Nanobody substitutions against a CBS domain-containing protein

This site on a CBS domain-containing protein poses a mixed chemical problem. Across its helices and loops, charged side chains lie close to hydrophobic ones and to exposed backbone. A nanobody must cover the nonpolar surface while finding partners for the polar groups it takes out of water.

Target sequence: MEDVFVARLMSTTLHTVTPDTLVEDAAQLILDNNISSVIVVDEDNRLEGILTTTDFVDIVAKSQPKAQTTVERYMTTDVITAGAQDSILSVAESMTEHGFHHMPVVDEEEGVIGMIATSDLAAYLSQTGQLARS

Starting nanobody: EVQLVESGGGVVQPGRSLRLSCAASGFTISDYFMHWVRQAPGKGLEWIGNIIPTGLTVYNPSLKSLVTISRDDSTNTLYLQMNSLRAEDTAIYYCARPDIPGRGALLPYWGKGTLVTVSS

Computed backbone of the complex, before any changes:
């Protein structure tokens, strides 16, 4: 059995915002692109946090409806990340231990370079099963 | 139509270097994770590495010192440079493209492969 690495399965980061982005603009990005989260980066593409659709429940519950507020106020800053050469086993263990389904992939030089999700692992396993049976 | 055509294989002596090419058509290679994979006789597929849209390359750690992946966006061509070849590097070498831009997991598009035989 061969080791499988994050870079083999990951996707590129598709949707980022900055900490000073209004939450309404982040919500619109999520809706327009049919996604469940946005990654928050600074001007150098360094990870600042993550904002998910679940966080909007908190925003609605705690914010005044007309108040302008920014992503940095509600984003999760303690984000568990992966490196491109991490094994998918360690990623799966992190996802299981912490109960999340997505991990930003970060590079020391380039910042956020992608995302790995449980759906990527599932797609790989499905294809591996087909190739083994052919 | 998506096409991937590998070339540059052949018989080569141990210790030599070889550069393989993968000519892509029907899509822009810089939009996709582009992969190199090989299959030695009687063995399973072995992932060599990839290049992601930003140009970052990632390699199978067991092969990292022996290979270099690059691409030329102006010719829509992916490359695999292999050095210090050994008999165990005898394999069919494939390039592969994922189904969706910016995702690496599912690889439905493969070339026919190019055979590299390392033999004295």
């Amino acid at each position: 059995m061969e080791d499988v690495f994050v870079a083999r399965l990951m996707s590129t980061t598709l949707h980022t915002v900055t900490p000073d982005t209004l939450v309404e603009d982040a919500a619109q990005l999520i809706l327009d692109n049919n996604i469940s989260s946005v990654i928050v980066v600074d001007e150098d593409n360094r990870l600042e946090g993550i904002l998910t659709t679940t966080d909007f429940v908190d925003i609605v519950a705690k914010s005044q409806p007309k108040a302008q507020t920014t992503v940095e106020r509600y984003m999760t800053t303690d984000v568990i990340t992966a490196g491109a050469q991490d094994s998918i086993l360690s990623v799966a263990e992190s996802m299981t231990e912490h109960g999340f389904h997505h991990m930003p992939v970060v590079d020391e030089e380039e910042g956020v370079i992608g995302m790995i999700a449980t759906s990527d692992l599932a797609a790989y396993l499905s294809q591996t099963g087909q190739l083994a049976r052919s | 139509e998506v096409q991937l055509v590998e070339s540059g294989g052949g018989v080569v002596q141990p210790g030599r270097s070889l550069r393989l090419s993968c000519a892509a058509s029907g899509f822009t290679i810089s939009d996709y994770f582009m992969h190199w994979v090989r299959q030695a006789p009687g063995k399973g597929l072995e992932w060599i590495g990839n290049i992601i849209p930003t140009g970052l390359t990632v390699y199978n750690p067991s092969l990292k010192s022996l290979v270099t992946i690059s691409r030329d966006d102006s010719t829509n061509t992916l490359y695999l440079q292999m050095n210090s070849l050994r008999a165990e590097d005898t394999a069919i070498y494939y390039c592969a493209r994922p189904d969706i831009p910016g995702r690496g997991a599912l690889l439905p598009y493969w070339g026919k492969g190019t055979l590299v035989t390392v033999s004295s």

All structures and outcomes here are model predictions rather than experimental results. Numbering is sequential along each chain, not by an antibody scheme, and residues belong to the nanobody unless marked as the target's. The starting design serves as the first lead.

1. Problem: What does L106N, a polar substitution in CDR3, do to the starting design? Solution: Predicted binding is about the same, so the current lead stays. Leucine packs against target Q127, whereas the new residue hydrogen-bonds to it through its backbone. Nearby, A105 loses its bond to target R8 and its contact with target D120, so gains and losses may cancel.

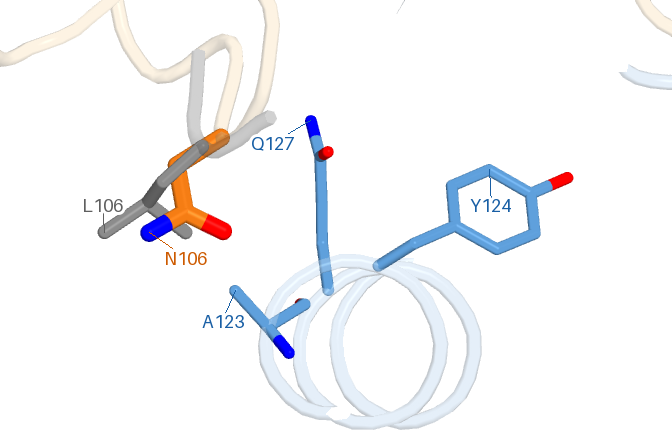
L106N beside target A123, Y124 and Q127, with the old side chain gray, the new one orange and target residues blue. The close-ups each come from a single predicted structure, whose polar contacts are dashed; the text follows the consensus of the predictions, so the two can differ.

2. Problem: How does A105E, which adds a charge to CDR3, fare? Solution: This variant is a far poorer predicted binder and is dropped. Alanine rests against target L9 and D120 while its backbone bonds to target R8. The variant cannot be placed reliably, so its contacts are unknown, but a longer, acidic side chain could be both crowded and repelled by the aspartate.

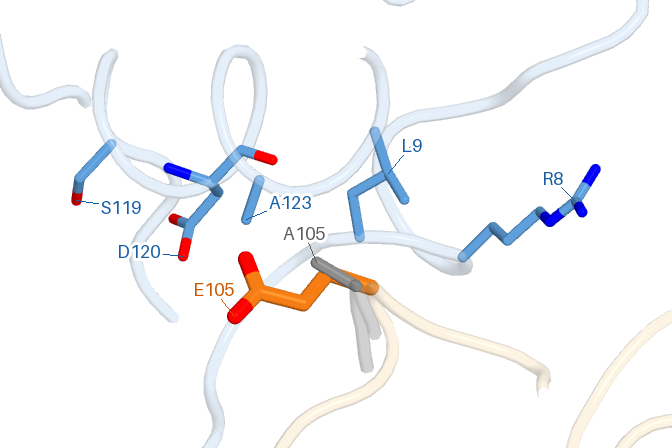
A105E with target R8, L9, S119, D120 and A123.

3. Problem: What happens when G104S gives the neighboring CDR3 position a side chain? Solution: The result is a better predicted binder and becomes the current lead. Serine keeps glycine's backbone hydrogen bonds to target R8 and M10. It also bonds its hydroxyl to the backbone of target R8 and touches target L9, additions that probably explain the gain.

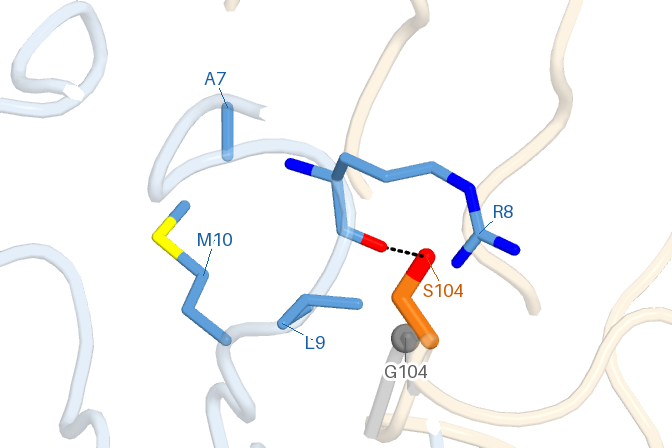
G104S with target A7, R8, L9 and M10.

4. Problem: With S104 in place, how does the hydrophobic substitution A105I compare? Solution: It gives a far poorer predicted binder, and alanine stays. In the current lead, A105 contacts target D120 and bonds through its backbone to target R8; with isoleucine, no dependable arrangement emerges. Since acidic and neutral replacements both fare badly, limited room is the simplest inference.

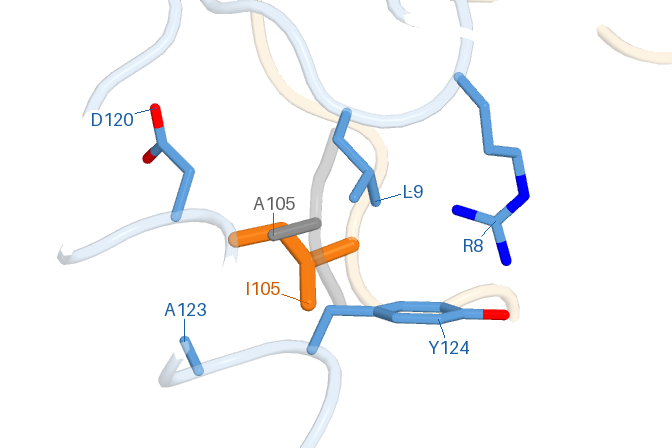
A105I with target R8, L9, D120, A123 and Y124.

5. Problem: What does L106N do now that the current lead carries S104? Solution: This time the variant is a poorer predicted binder and is set aside. Leucine now lies against target A123 and Q127, while asparagine only grazes target R8 and Q127. S104 and A105 gain some contacts, but both lose their backbone bonds to target R8. A substitution's effect can evidently depend on its neighbors.

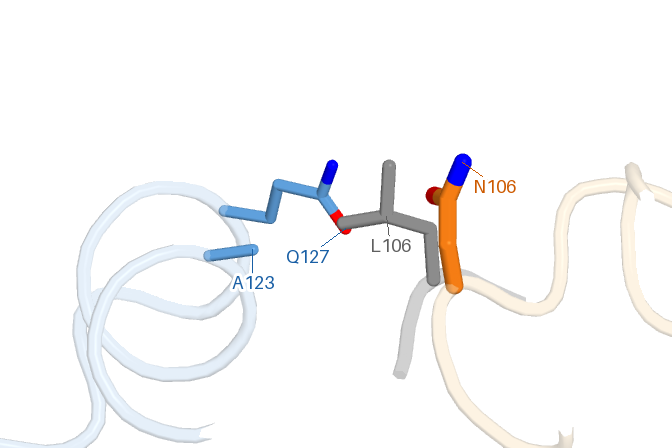
L106N with target A123 and Q127.

6. Problem: How does the CDR2 pair P53E+V58F perform? Solution: A better predicted binder results, and both substitutions are carried forward. Glutamate hydrogen-bonds to target T12, which proline hardly reaches. Phenylalanine keeps valine's contacts with target A7 and A84 and exchanges target Q85 for the hydrophobic target residues M10 and I113. Backbone bonds from Y59 and S104 are lost, while G102 gains one. The new polar bond and the broader nonpolar packing could each help, but neither substitution is tested alone.

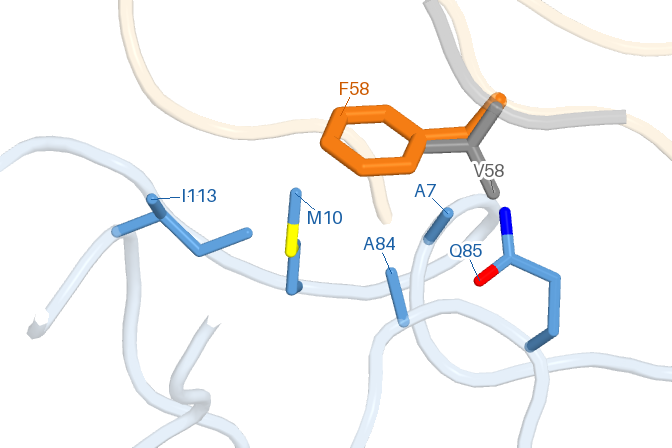
V58F with target A7, M10, A84, Q85 and I113.

7. Problem: What follows from A105G+L106N in CDR3? Solution: The pair makes a far poorer predicted binder, leaving the current lead unchanged. Glycine retains the backbone bond to target R8 but has no methyl group to meet target D120. Asparagine touches target Q127 but misses target A123. Reduced packing and a more flexible loop are plausible causes, though the blame cannot be divided.

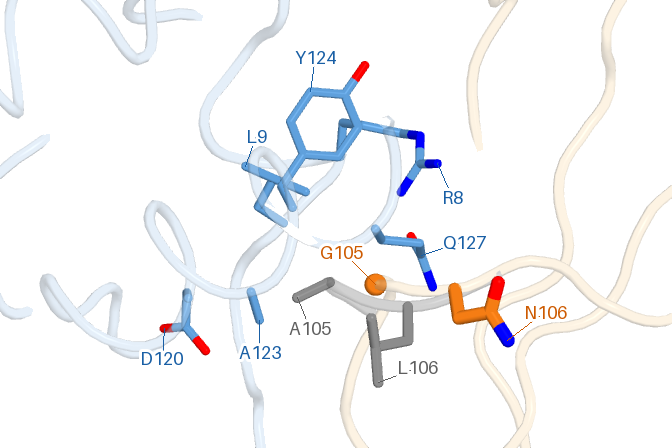
A105G+L106N with target R8, L9, D120, A123, Y124 and Q127.

8. Problem: What is the effect of I100E, earlier in CDR3? Solution: The variant is a comparable predicted binder and is not adopted. Neither isoleucine nor glutamate makes lasting contact with the target, which may be why such a large chemical change matters so little.

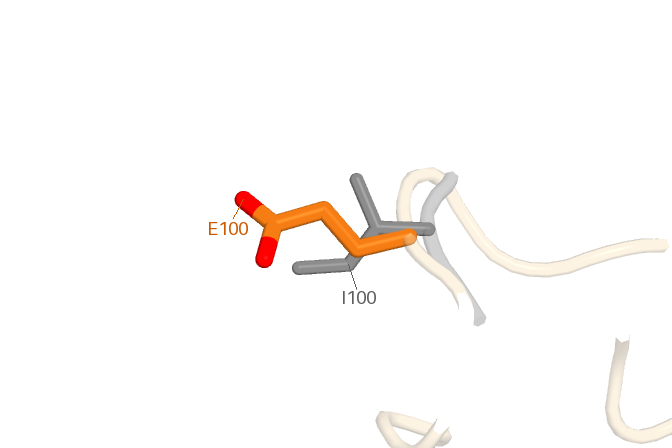
I100E, with no target residue near enough to draw.

9. Problem: How does the design respond to H35A in CDR1? Solution: It becomes a far poorer predicted binder, so histidine is retained. Its ring lies against target R8, whereas alanine has no stable partner. F33 picks up target R8 but leaves target M10 and T12, and framework N60 loses target F5. Histidine may therefore both cover the arginine and help position its neighbors.

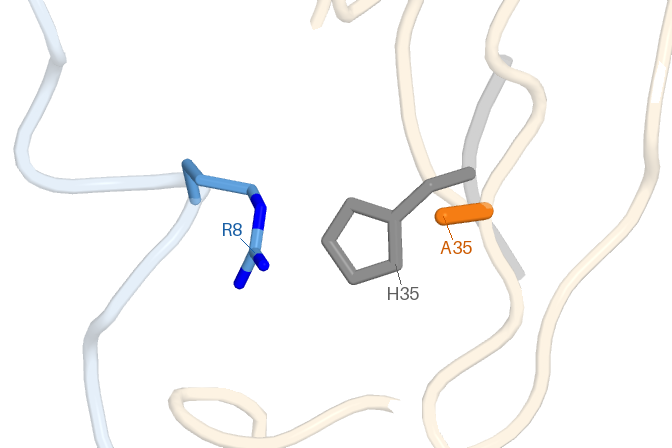
H35A with target R8.

10. Problem: What comes of F33I, which swaps a CDR1 ring for a branched side chain? Solution: This is a better predicted binder and takes over as the current lead. Phenylalanine contacts target M10 and T12. Isoleucine keeps only the latter, which I52 now touches too. These contacts do not clearly explain the improvement.

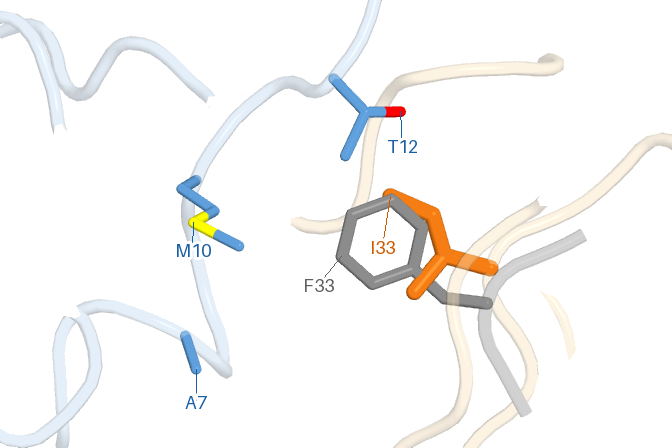
F33I with target A7, M10 and T12.

11. Problem: How does G102H+L107W, adding two aromatic side chains to CDR3, compare? Solution: The variant is a poorer predicted binder, and neither substitution is kept. Histidine preserves the backbone bonds to target S11 and T12, adds a bond to target T12 and touches target T13. Tryptophan still covers target R8 but loses leucine's backbone bond to target Q127. That loss, or strain from replacing glycine, may outweigh the added contacts.

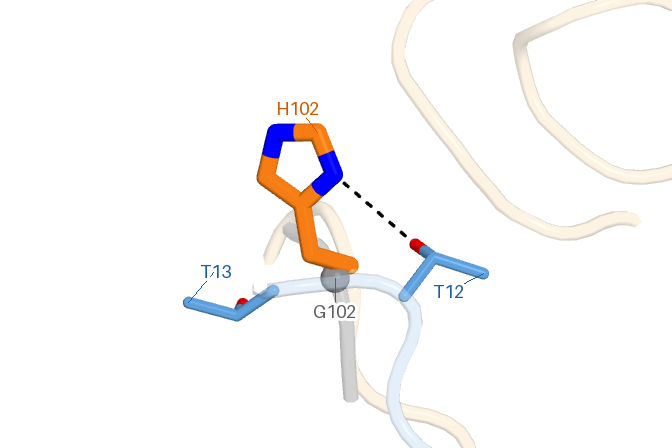
G102H with target T12 and T13.

12. Problem: What happens when L107E places an acid near target R8? Solution: The outcome is a poorer predicted binder, so leucine remains. Glutamate forms a salt bridge with the arginine, replacing leucine's packing, and the backbone bond to target Q127 disappears. Both replacements at 107 lose that bond, suggesting that it matters. The salt bridge may also fail to repay the cost of stripping water from two charges.

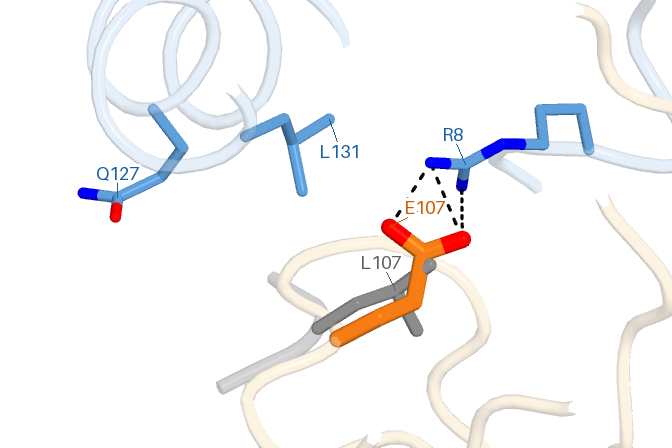
L107E with target R8, Q127 and L131.

13. Problem: Where does Y59R in CDR2 leave the design? Solution: Predicted binding is essentially unchanged, and the current lead stands. Tyrosine and arginine each only brush target Q85, so this side chain seems to contribute little.

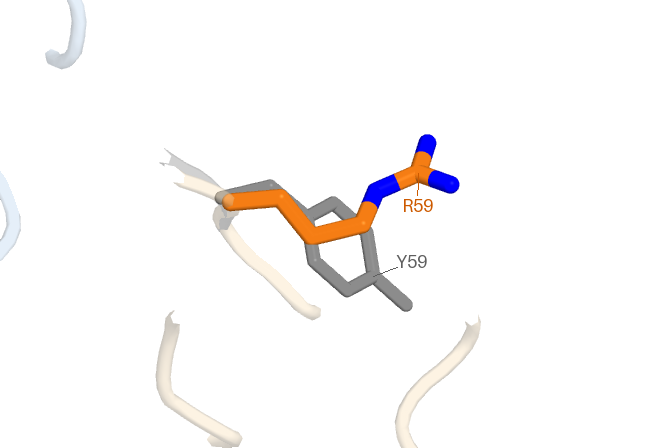
Y59R, with no target residue near enough to draw.

14. Problem: What do the two CDR2 charges in I52R+Y59D bring? Solution: Together they yield a poorer predicted binder and are discarded. Arginine keeps isoleucine's contact with target T12 and bonds to the backbone of target I113. Position 59 goes from brushing target Q85 to bonding with it through its backbone. G102 also gains a bond, while L56 loses target E110. The contacts mostly show gains and leave the result unexplained.

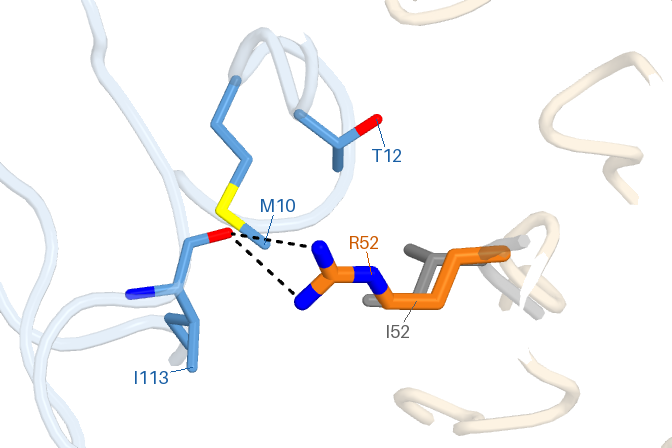
I52R with target M10, T12 and I113.

15. Problem: How does I33N+A105G, spanning CDR1 and CDR3, fare? Solution: It is a poorer predicted binder than the current lead, which stays. Asparagine replaces packing against target T12 with a hydrogen bond. Glycine gains a backbone bond to target R8 but gives up target D120, and L106 loses target A123. The new bonds may not compensate for the lost packing, though neither substitution is isolated.

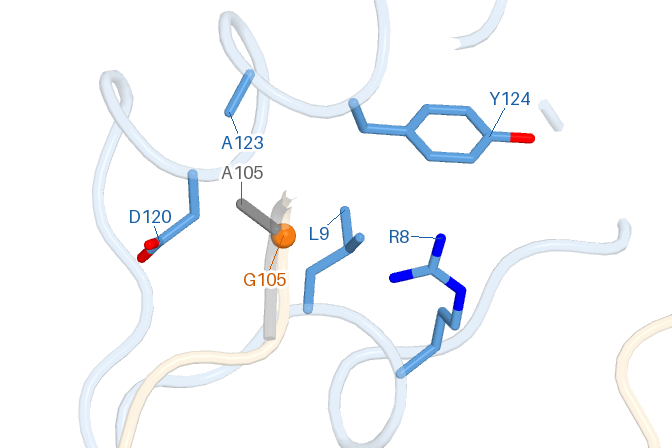
A105G with target R8, L9, D120, A123 and Y124.

The best design overall carries F33I+P53E+V58F+G104S and is a far better predicted binder than the start, with a confidently modelled interface.

Final nanobody: EVQLVESGGGVVQPGRSLRLSCAASGFTISDYIMHWVRQAPGKGLEWIGNIIETGLTFYNPSLKSLVTISRDDSTNTLYLQMNSLRAEDTAIYYCARPDIPGRSALLPYWGKGTLVTVSS

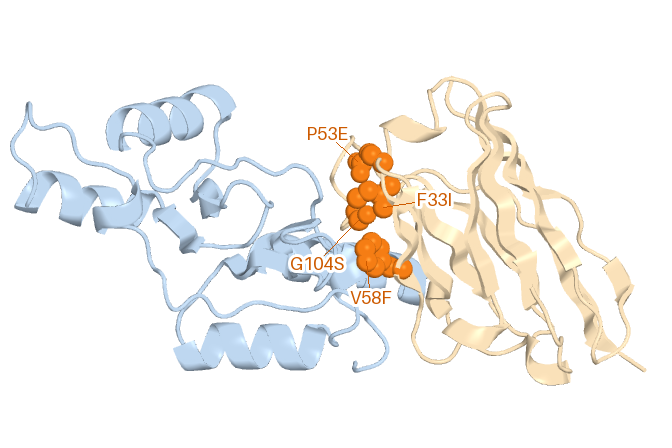
The final complex, with the target pale blue, the nanobody pale orange and side chains that differ from the start as orange spheres.

The predictions favor a close-fitting CDR3 whose backbone at G102, S104 and L107 hydrogen-bonds to target R8, S11, T12 and Q127, with R103 forming a salt bridge to target D120. They prefer a small hydroxyl at 104, alanine's methyl at 105 and leucines at 106 and 107. In CDR1, they favor histidine at 35 against target R8, and isoleucine over phenylalanine at 33.

In CDR2, the favored pair is glutamate at 53, bonding to target T12, and an aromatic ring at 58 over target A7, M10, A84 and I113. N50 bonds to the backbone of target A7, and framework W47, N60 and P61 cover target F5, although no variant tests these positions. Positions 59 and 100 each tolerate the charge tried there alone.

The predictions argue against enlarging 105, trimming 35 to alanine or making 107 acidic. They also disfavor the tested pairs containing glycine at 105, bulky rings at 102 and 107, or charges at 52 and 59. At this site, an added hydrogen bond or salt bridge is often a poor predicted trade for packing already in place.